# Side-chain swaps in a minibinder for a bacterial anti-sigma factor antagonist

The target is a bacterial anti-sigma factor antagonist.

Target sequence: MQSLRRALGLPSVVGCRSVSLDVQTRQTEAGVTVVVPSGRLDVAGAPALKEAIGDAVKNGPPRLVIDLEGVSFVDSTGLGSVIAALKLVRGSRGDLRLAAPNQQVRVVLELTTLDRVFAYYPTVEDALTDF

Starting binder sequence: SNPESAALRTIKESYLIVKETIREGKRKGISRAEARARLRKKAGDDPNVREMMLLMFDVLWPKL

Predicted structure:
């Protein structure tokens, strides 16, 4: 049985990274990094977002926009990862803006009063304005 | 329709825990730092949930 599992190339449960969030990045001419997650921002998706934010801060100016248009779902773990991203970016003397949150995300921010912490905008274009 | 999902319910519960912690702390006259430390312990071991609850605390403390 052991040799069959190795022959099939099945990943180990321990250390297997579950990816429920695809994260793409692009940089504008002005040096703003637009981070584009797609999927679910939950316990499985949070590491991918944190990695992308960390890389962006390490490799460029700490001016970030997270484009939430493709984010279908956010839970407490996902929200915590966005908060950790904000703290990291601000600790690097930068800022983080949110763009295109869906209704579920807006409700979450309003319910928790965290809409007073995050600058969020209807579109990426709006979020880039005067950034 | 049901506007509450399990995720929204959990976030609402976290928010209520934060509010109760602040109100109890102010009623008992403990410092902000001590109340915040008590909340940190209540938040458990998930660092993302803990960050969310601590940020909620920081926003709500001056208002409640």
């Amino acid at each position: 049985m052991q040799s069959l599992r190795r022959a099939l190339g099945l990943p180990s449960v321990v250390g297997c990274r579950s990816v429920s969030l695809d994260v793409q990045t692009r940089q504008t001419e002005a040096g703003v990094t637009v981070v584009v997650p797609s999927g679910r921002l939950d316990v499985a998706g949070a590491p991918a977002l944190k990695e992308a934010i960390g890389d962006a801060v390490k490799n460029g100016p700490p001016r970030l926009v997270i484009d939430l248009e493709g984010v279908s779902f956010v839970d407490s773990t996902g929200l915590g990862s966005v908060i950790a991203a904000l703290k990291l970016v601000r600790g690097s003397r930068g800022d983080l803006r949110l763009a295109a949150p869906n209704q579920q995300v807006r409700v979450v921010l309003e319910l928790t009063t965290l809409d007073r912490v995050f600058a969020y905008y209807p579109t990426v274009e709006d979020a880039l304005t005067d950034f | 329709s049901n506007p509450e999902s399990a995720a929204l319910r959990t976030i609402k519960e976290s928010y209520l825990i934060v509010k109760e912690t602040i109100r109890e702390g102010k009623r008992k006259g403990i410092s902000r730092a001590e109340a915040r430390a008590r909340l940190r312990k209540k938040a458990g071991d998930d660092p993302n949930v803990r960050e969310m609850m601590l940020l909620m605390f920081d926003v709500l403390w001056p208002k409640l």

All structures and binding effects described here are computed, and none is measured.

1. Lys12Arg and Met56Gln together give a predicted loss relative to the starting binder, which remains the template. In that design, Lys12 on helix 1 rests against the target's Leu111, and Met56 on helix 3 against the target's Thr112 and Leu114. The mutant cannot be placed reliably on the target. A polar amide may suit the patch around Leu114 poorly, but the two swaps are not separated.

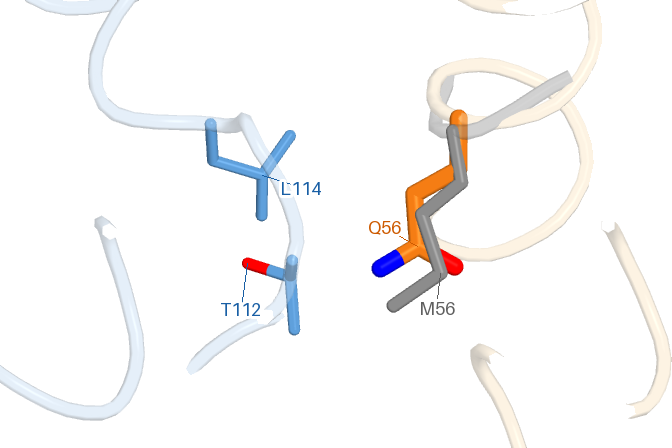
Met56Gln near the target's Thr112 and Leu114, with the old side chain in gray, the new one in orange and target residues in blue. Here and below, any dashes link polar atoms that lie close in one sampled model; the text follows the consensus of the predictions, so the two can differ.

2. With Met56Ile, computed binding goes up, and the mutant becomes the template. Isoleucine meets the same target residues as methionine, Thr112 and Leu114, so the contacts alone do not explain the gain. A branched, less flexible side chain may fill this nonpolar site at a smaller cost in lost motion.

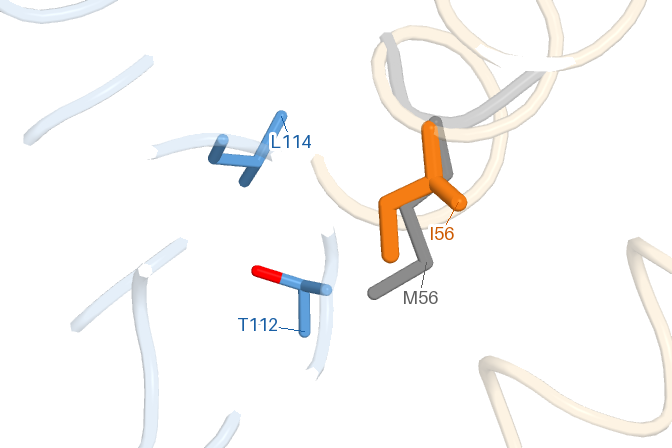
Met56Ile beside the target's Thr112 and Leu114.

3. Asn2Pro with Glu4Met leaves predicted binding about the same, and the template is unchanged. Binder position 2, in the N-terminal loop, has no stable contact with either side chain. Glu4 on helix 1 lies against the target's Phe73 and Gln104, whereas Met4 finds no lasting partner here, at little apparent cost.

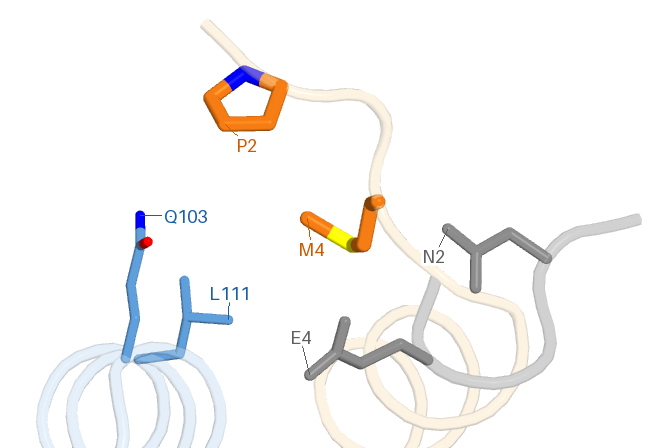
Asn2Pro and Glu4Met, with the old binder overlaid on the new pose and the target's Gln103 and Leu111 drawn.

4. Glu4Met with Leu55Met produces a large predicted gain, and both swaps enter the template. This time Met4 keeps the contacts with the target's Phe73 and Gln104. On helix 3, Met55 retains leucine's contacts with the target's Ile83, Leu114 and Val117 and also reaches Lys87. A nonpolar neighbor may suit the Phe73 ring, and the longer Met55 may cover more surface, but neither swap is tested alone on this template.

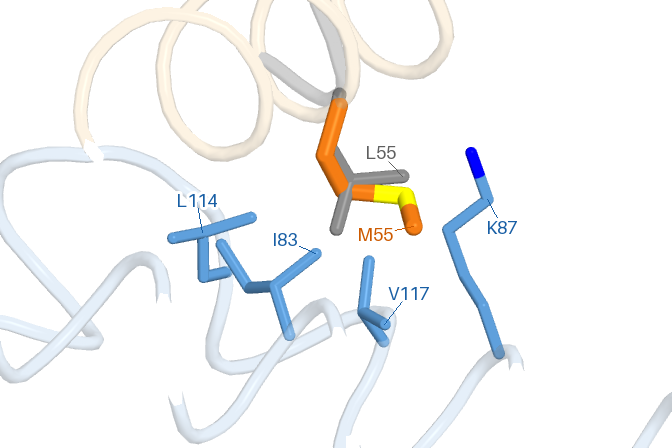
Leu55Met among the target's Ile83, Lys87, Leu114 and Val117.

5. Ile11Arg with Val49Ala is computed to be strongly unfavorable and is discarded. In the template, Ile11 on helix 1 sits against the target's Asp75, Ser76 and Val108, while Val49 on helix 3 also touches Ser76. No dependable pose emerges for the mutant. Arginine may be too long and polar for this site despite the nearby aspartate, and alanine may leave a gap.

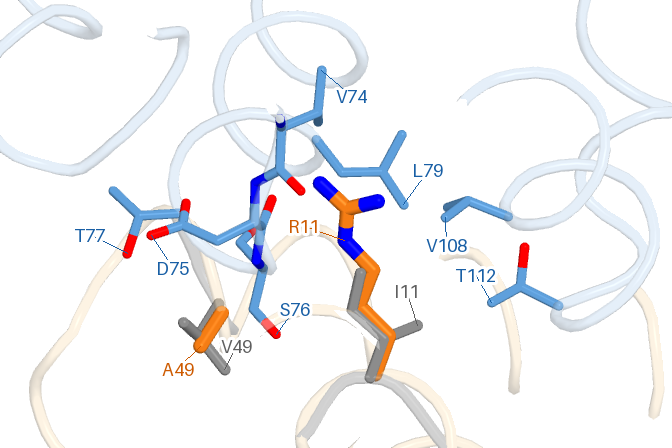
Ile11Arg and Val49Ala superimposed on the template's pose, near target residues including Asp75, Ser76 and Val108.

6. Computed binding goes down sharply with Ile11Thr and Met52Trp, so the template stands. Met52 on helix 3 normally fits against the target's Ser76, Leu79 and Ile83. The mutant's placement is uncertain, leaving no new contacts to interpret. A rigid indole could crowd the target helix, while threonine offers less nonpolar surface than Ile11.

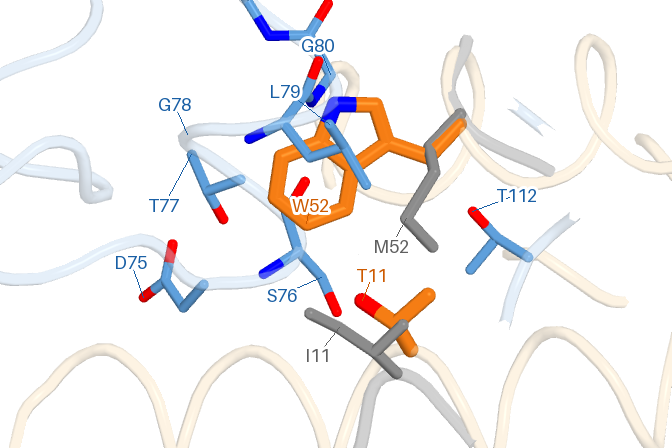
Ile11Thr and Met52Trp superimposed on the template's pose, near target residues including Asp75, Ser76, Leu79 and Gly80.

7. Ile11Val and Glu51Val bring a large predicted loss and are not kept. Val11 preserves isoleucine's partners with one carbon fewer. On helix 3, Glu51 gives up a salt bridge to the target's Lys87, and Val51 instead lies against Gly80, Ile83 and Lys87. The hydrogen bond from binder Asn48 to target Lys50 also disappears. The new packing may not compensate for these polar contacts, although a looser fit at position 11 could contribute.

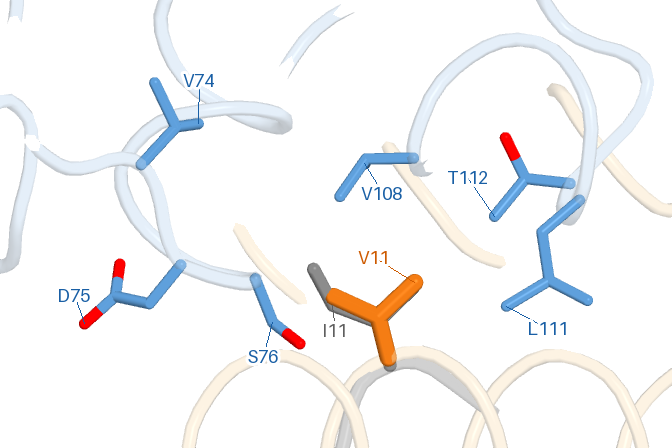
Ile11Val beside target residues including Asp75, Ser76 and Val108.

8. For Glu51Met with Met55Trp, computed binding goes down steeply, and the template is retained. Met51 touches the target's Ile83 and Lys87 but cannot form the salt bridge. Trp55 adds the target's Leu86 to methionine's partners, while binder Ile56 loses touch with Leu114, perhaps displaced by the bulky ring. The missing salt bridge is a possible cause shared with mutant 7, but neither mutant isolates it.

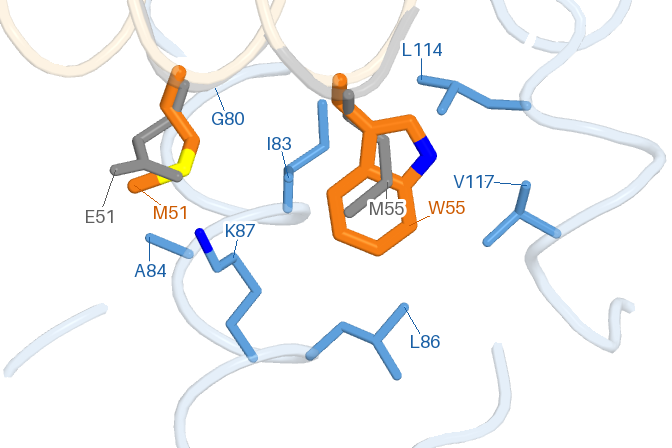
Glu51Met and Met55Trp near target residues including Ile83, Leu86, Lys87 and Leu114.

9. Asn2Val is computed to be roughly neutral and is not adopted. Where asparagine has no stable partner, valine touches the target's Phe73 and makes a backbone hydrogen bond with the target's Arg40. Contacts from a probably mobile terminus may be worth little.

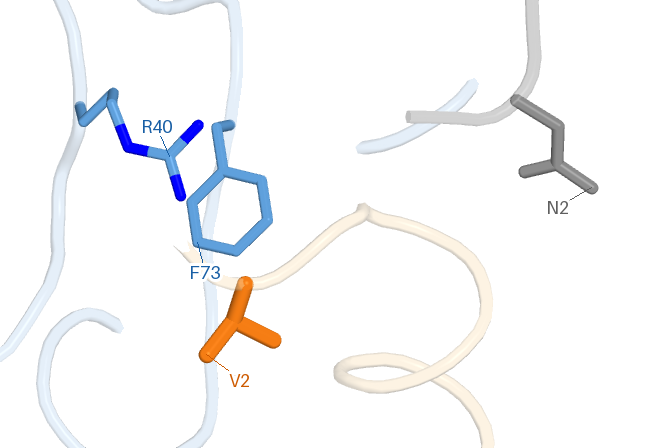
Asn2Val near the target's Arg40 and Phe73, with the old binder overlaid on the new pose.

10. A large predicted loss follows Asn48Glu with Met52His, and both are dropped. In the template, Asn48 on helix 3 hydrogen-bonds to the target's Lys50 and sits close to Thr77, Gly80 and Ser81. The mutant has no well-defined binding position. Glutamate may be too long for this close approach even with a lysine nearby, and histidine, like tryptophan, puts a rigid ring where Met52 can bend around Leu79 and Ile83.

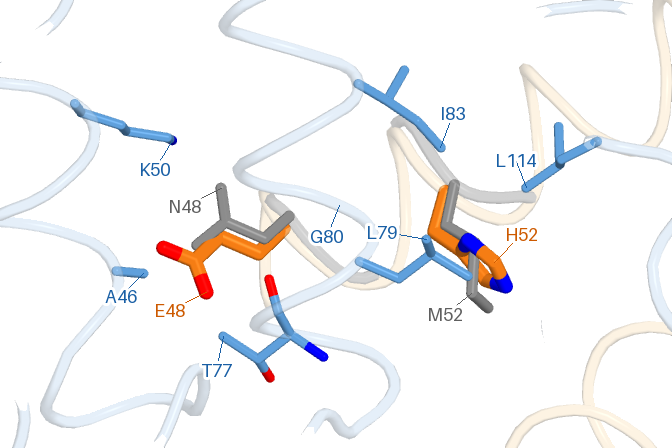
Asn48Glu and Met52His superimposed on the template's pose, near target residues including Lys50, Thr77, Leu79 and Ile83.

11. Ser1Leu and Met4Trp make no appreciable difference to computed binding, and the template stays. Binder residue 1 has no persistent contact in either form. Trp4 keeps the target's Phe73 and Gln104, adds Ser72 and Val74, and hydrogen-bonds to the Ser72 backbone. This edge of the site seems to accept a large ring without rewarding it.

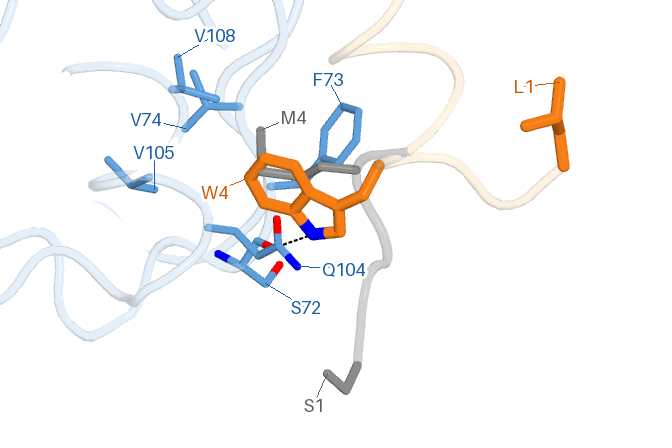
Ser1Leu and Met4Trp, with target residues including Ser72, Phe73, Val74 and Gln104.

12. Lys12Leu with Lys63Val is computed to be favorable and becomes the template. Leu12 keeps the contact with the target's Leu111, now between two nonpolar side chains. At the end of helix 3, Lys63 holds a positive charge near the target's Arg116, whereas Val63 rests against that residue with no such repulsion.

The binder also shifts. Its Ile11 reaches the target's Leu79, and its Tyr15 gains a contact with Leu111 and a hydrogen bond to Thr113. In exchange, binder Asp46 loses its hydrogen bond to target Thr77, and binder Asn48 loses both its bond to Lys50 and its contact with Gly80. Charge relief is a plausible contributor, though the share of each swap is unknown.

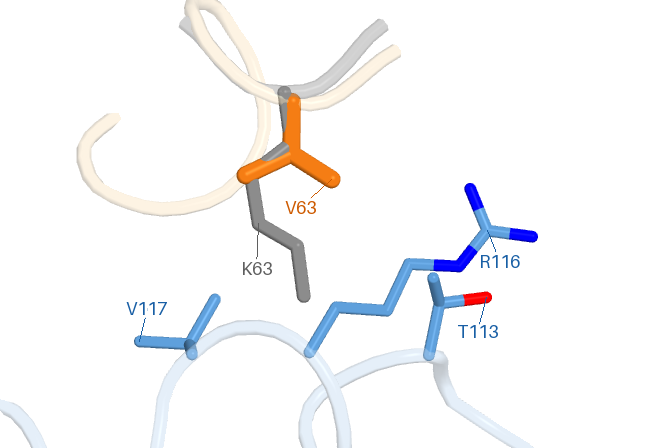
Lys63Val near the target's Thr113, Arg116 and Val117, with the old binder overlaid on the new pose.

13. Val63Ala lowers computed binding, so valine stays. Alanine only grazes the target's Arg116, and the binder shifts again. Its Asp46 and Asn48 recover their hydrogen bonds, while its Tyr15 loses the target's Leu111 and Thr113. Since alanine is also uncharged, valine seems to supply useful packing beyond the mere absence of a charge.

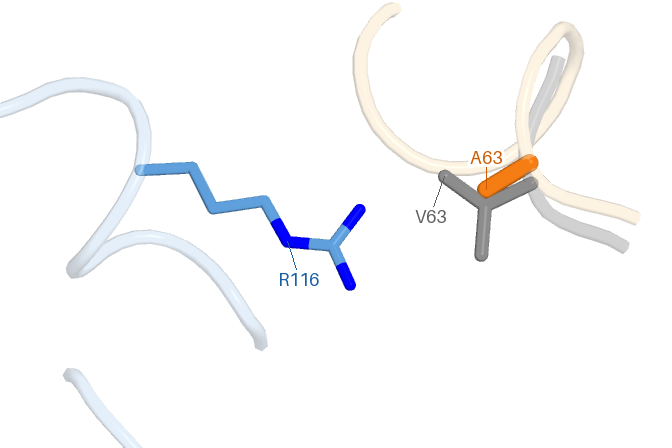
Val63Ala beside the target's Arg116, with the old binder overlaid on the new pose.

14. Val63Thr gives a predicted loss and is set aside. Threonine has nearly valine's shape, yet it scarcely meets the target's Arg116. The binder's Asp46 and Asn48 bonds return, while Ile11 leaves the target's Leu79 and Tyr15 loses its Leu111 contact and Thr113 bond. Together with alanine, this suggests that position 63 needs both size and nonpolar character, probably to lie along the arginine's hydrocarbon stem.

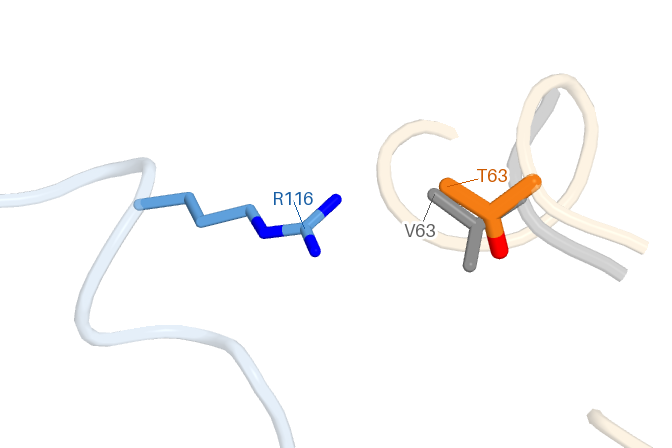
Val63Thr beside the target's Arg116, with the old binder overlaid on the new pose.

15. With Met55Ile, computed binding goes down markedly, and the swap is rejected. In the template's pose, Met55 lies on the target's Ile83, Ala84 and Lys87. Isoleucine trades Ala84 for Val117 as the binder moves. Binder Tyr15 loses the target's Thr113 and binder Met52 loses Gly80, although the Asp46 bond to Thr77 returns. Branching next to the backbone may fit poorly against this target helix.

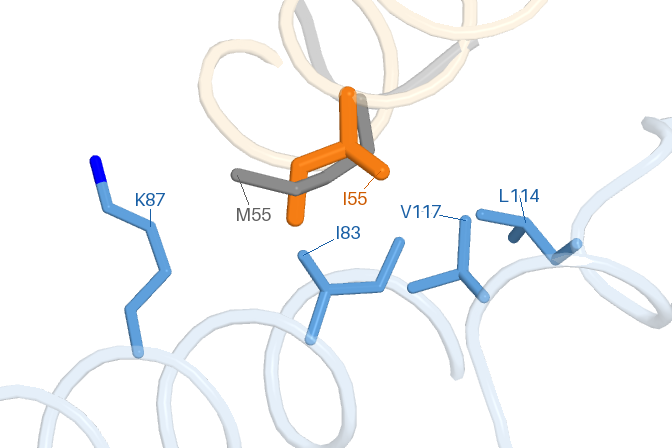
Met55Ile near the target's Ile83, Lys87, Leu114 and Val117, with the old binder overlaid on the new pose.

16. Met55Leu yields a predicted gain and enters the template, restoring the starting residue. Leucine keeps the target's Ile83 and Ala84 and exchanges Lys87 for Gly80. It branches one carbon farther out than isoleucine, which may let it settle over the small glycine and alanine. Methionine came in as part of a favorable pair in mutant 4, so either the preference has changed with the pose or that gain owed more to Met4.

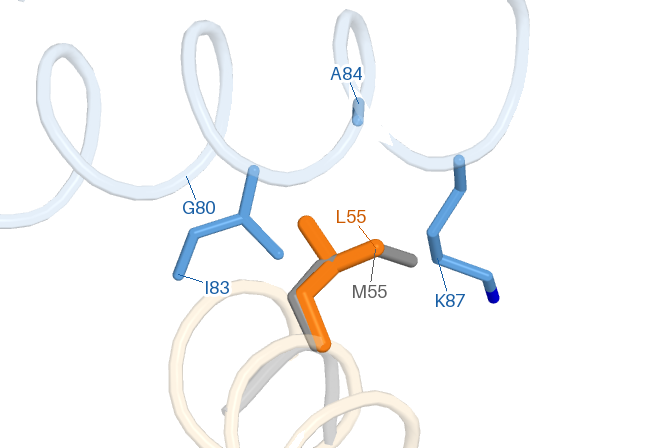
Met55Leu against the target's Gly80, Ile83, Ala84 and Lys87.

17. Tyr15Thr with Leu60His is computed to be highly unfavorable, and the template is kept. Tyr15 on helix 1 covers the target's Leu111, Thr112 and Thr113 and hydrogen-bonds to Thr113, whereas the short threonine only brushes the first two. On helix 3, His60 forms its own bond to Thr113 but gives up leucine's packing against Thr113 and Leu114. The binder's Asp46 and Asn48 bonds return, while Ile11 loses the target's Leu79 and both Met52 and Leu55 lose Gly80. The hydrogen bonds apparently cannot replace the lost packing, though the two swaps are not distinguished.

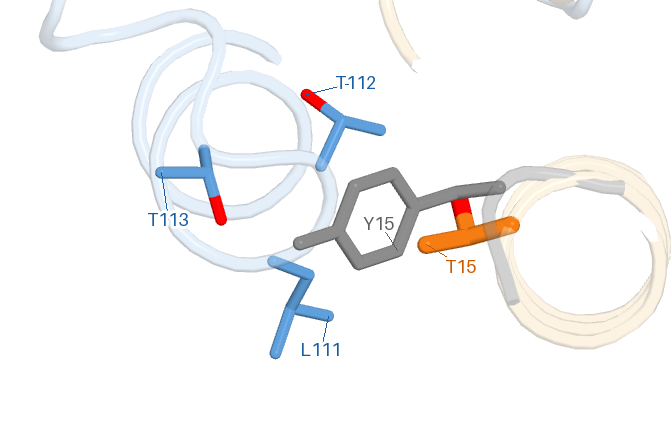
Tyr15Thr beside the target's Leu111, Thr112 and Thr113.

The best design is mutant 16, which carries Glu4Met, Lys12Leu, Met56Ile and Lys63Val. It shows a large predicted gain over the starting binder, and its interface is modelled with confidence.

Best binder sequence: SNPMSAALRTILESYLIVKETIREGKRKGISRAEARARLRKKAGDDPNVREMMLLIFDVLWPVL

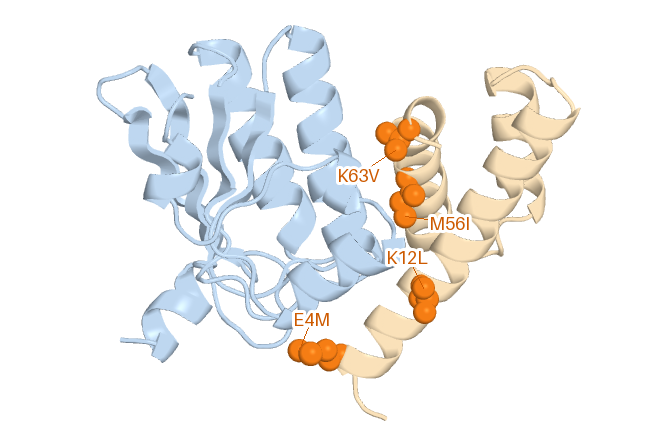
The whole final complex, with the target in pale blue, the binder in pale orange and side chains that differ from the start as orange spheres.

The predictions favor a largely nonpolar face formed by binder helices 1 and 3. On helix 1, they favor Ile11 against the target's Ser76, Leu79 and Val108, and a large, hydrogen-bonding Tyr15 over Leu111 to Thr113. On helix 3, they favor a small polar Asn48 at Thr77, flexible Met52 and leucine at 55 along the target helix around Gly80, Leu60 against Leu114, and valine at 63 against Arg116. The evidence at 55 and 63 comes from single swaps, while that at 11, 15, 48, 52 and 60 comes only from pairs.

Leu12 and Ile56 arrive with predicted gains, though neither is among the main contacts of the best design. The target's Lys87 appears to suit an acidic partner, Glu51 in earlier templates and Asp58 in the best design. At the N-terminus, Met4 lies on the target's Phe73, but added contacts nearby bring no computed benefit.

The predictions argue against a positive, very small or polar side chain facing Arg116, and against isoleucine at 55. Less directly, they also disfavor rings at 52 and 55, smaller or charged residues at 11, and trading nonpolar packing for extra hydrogen bonds.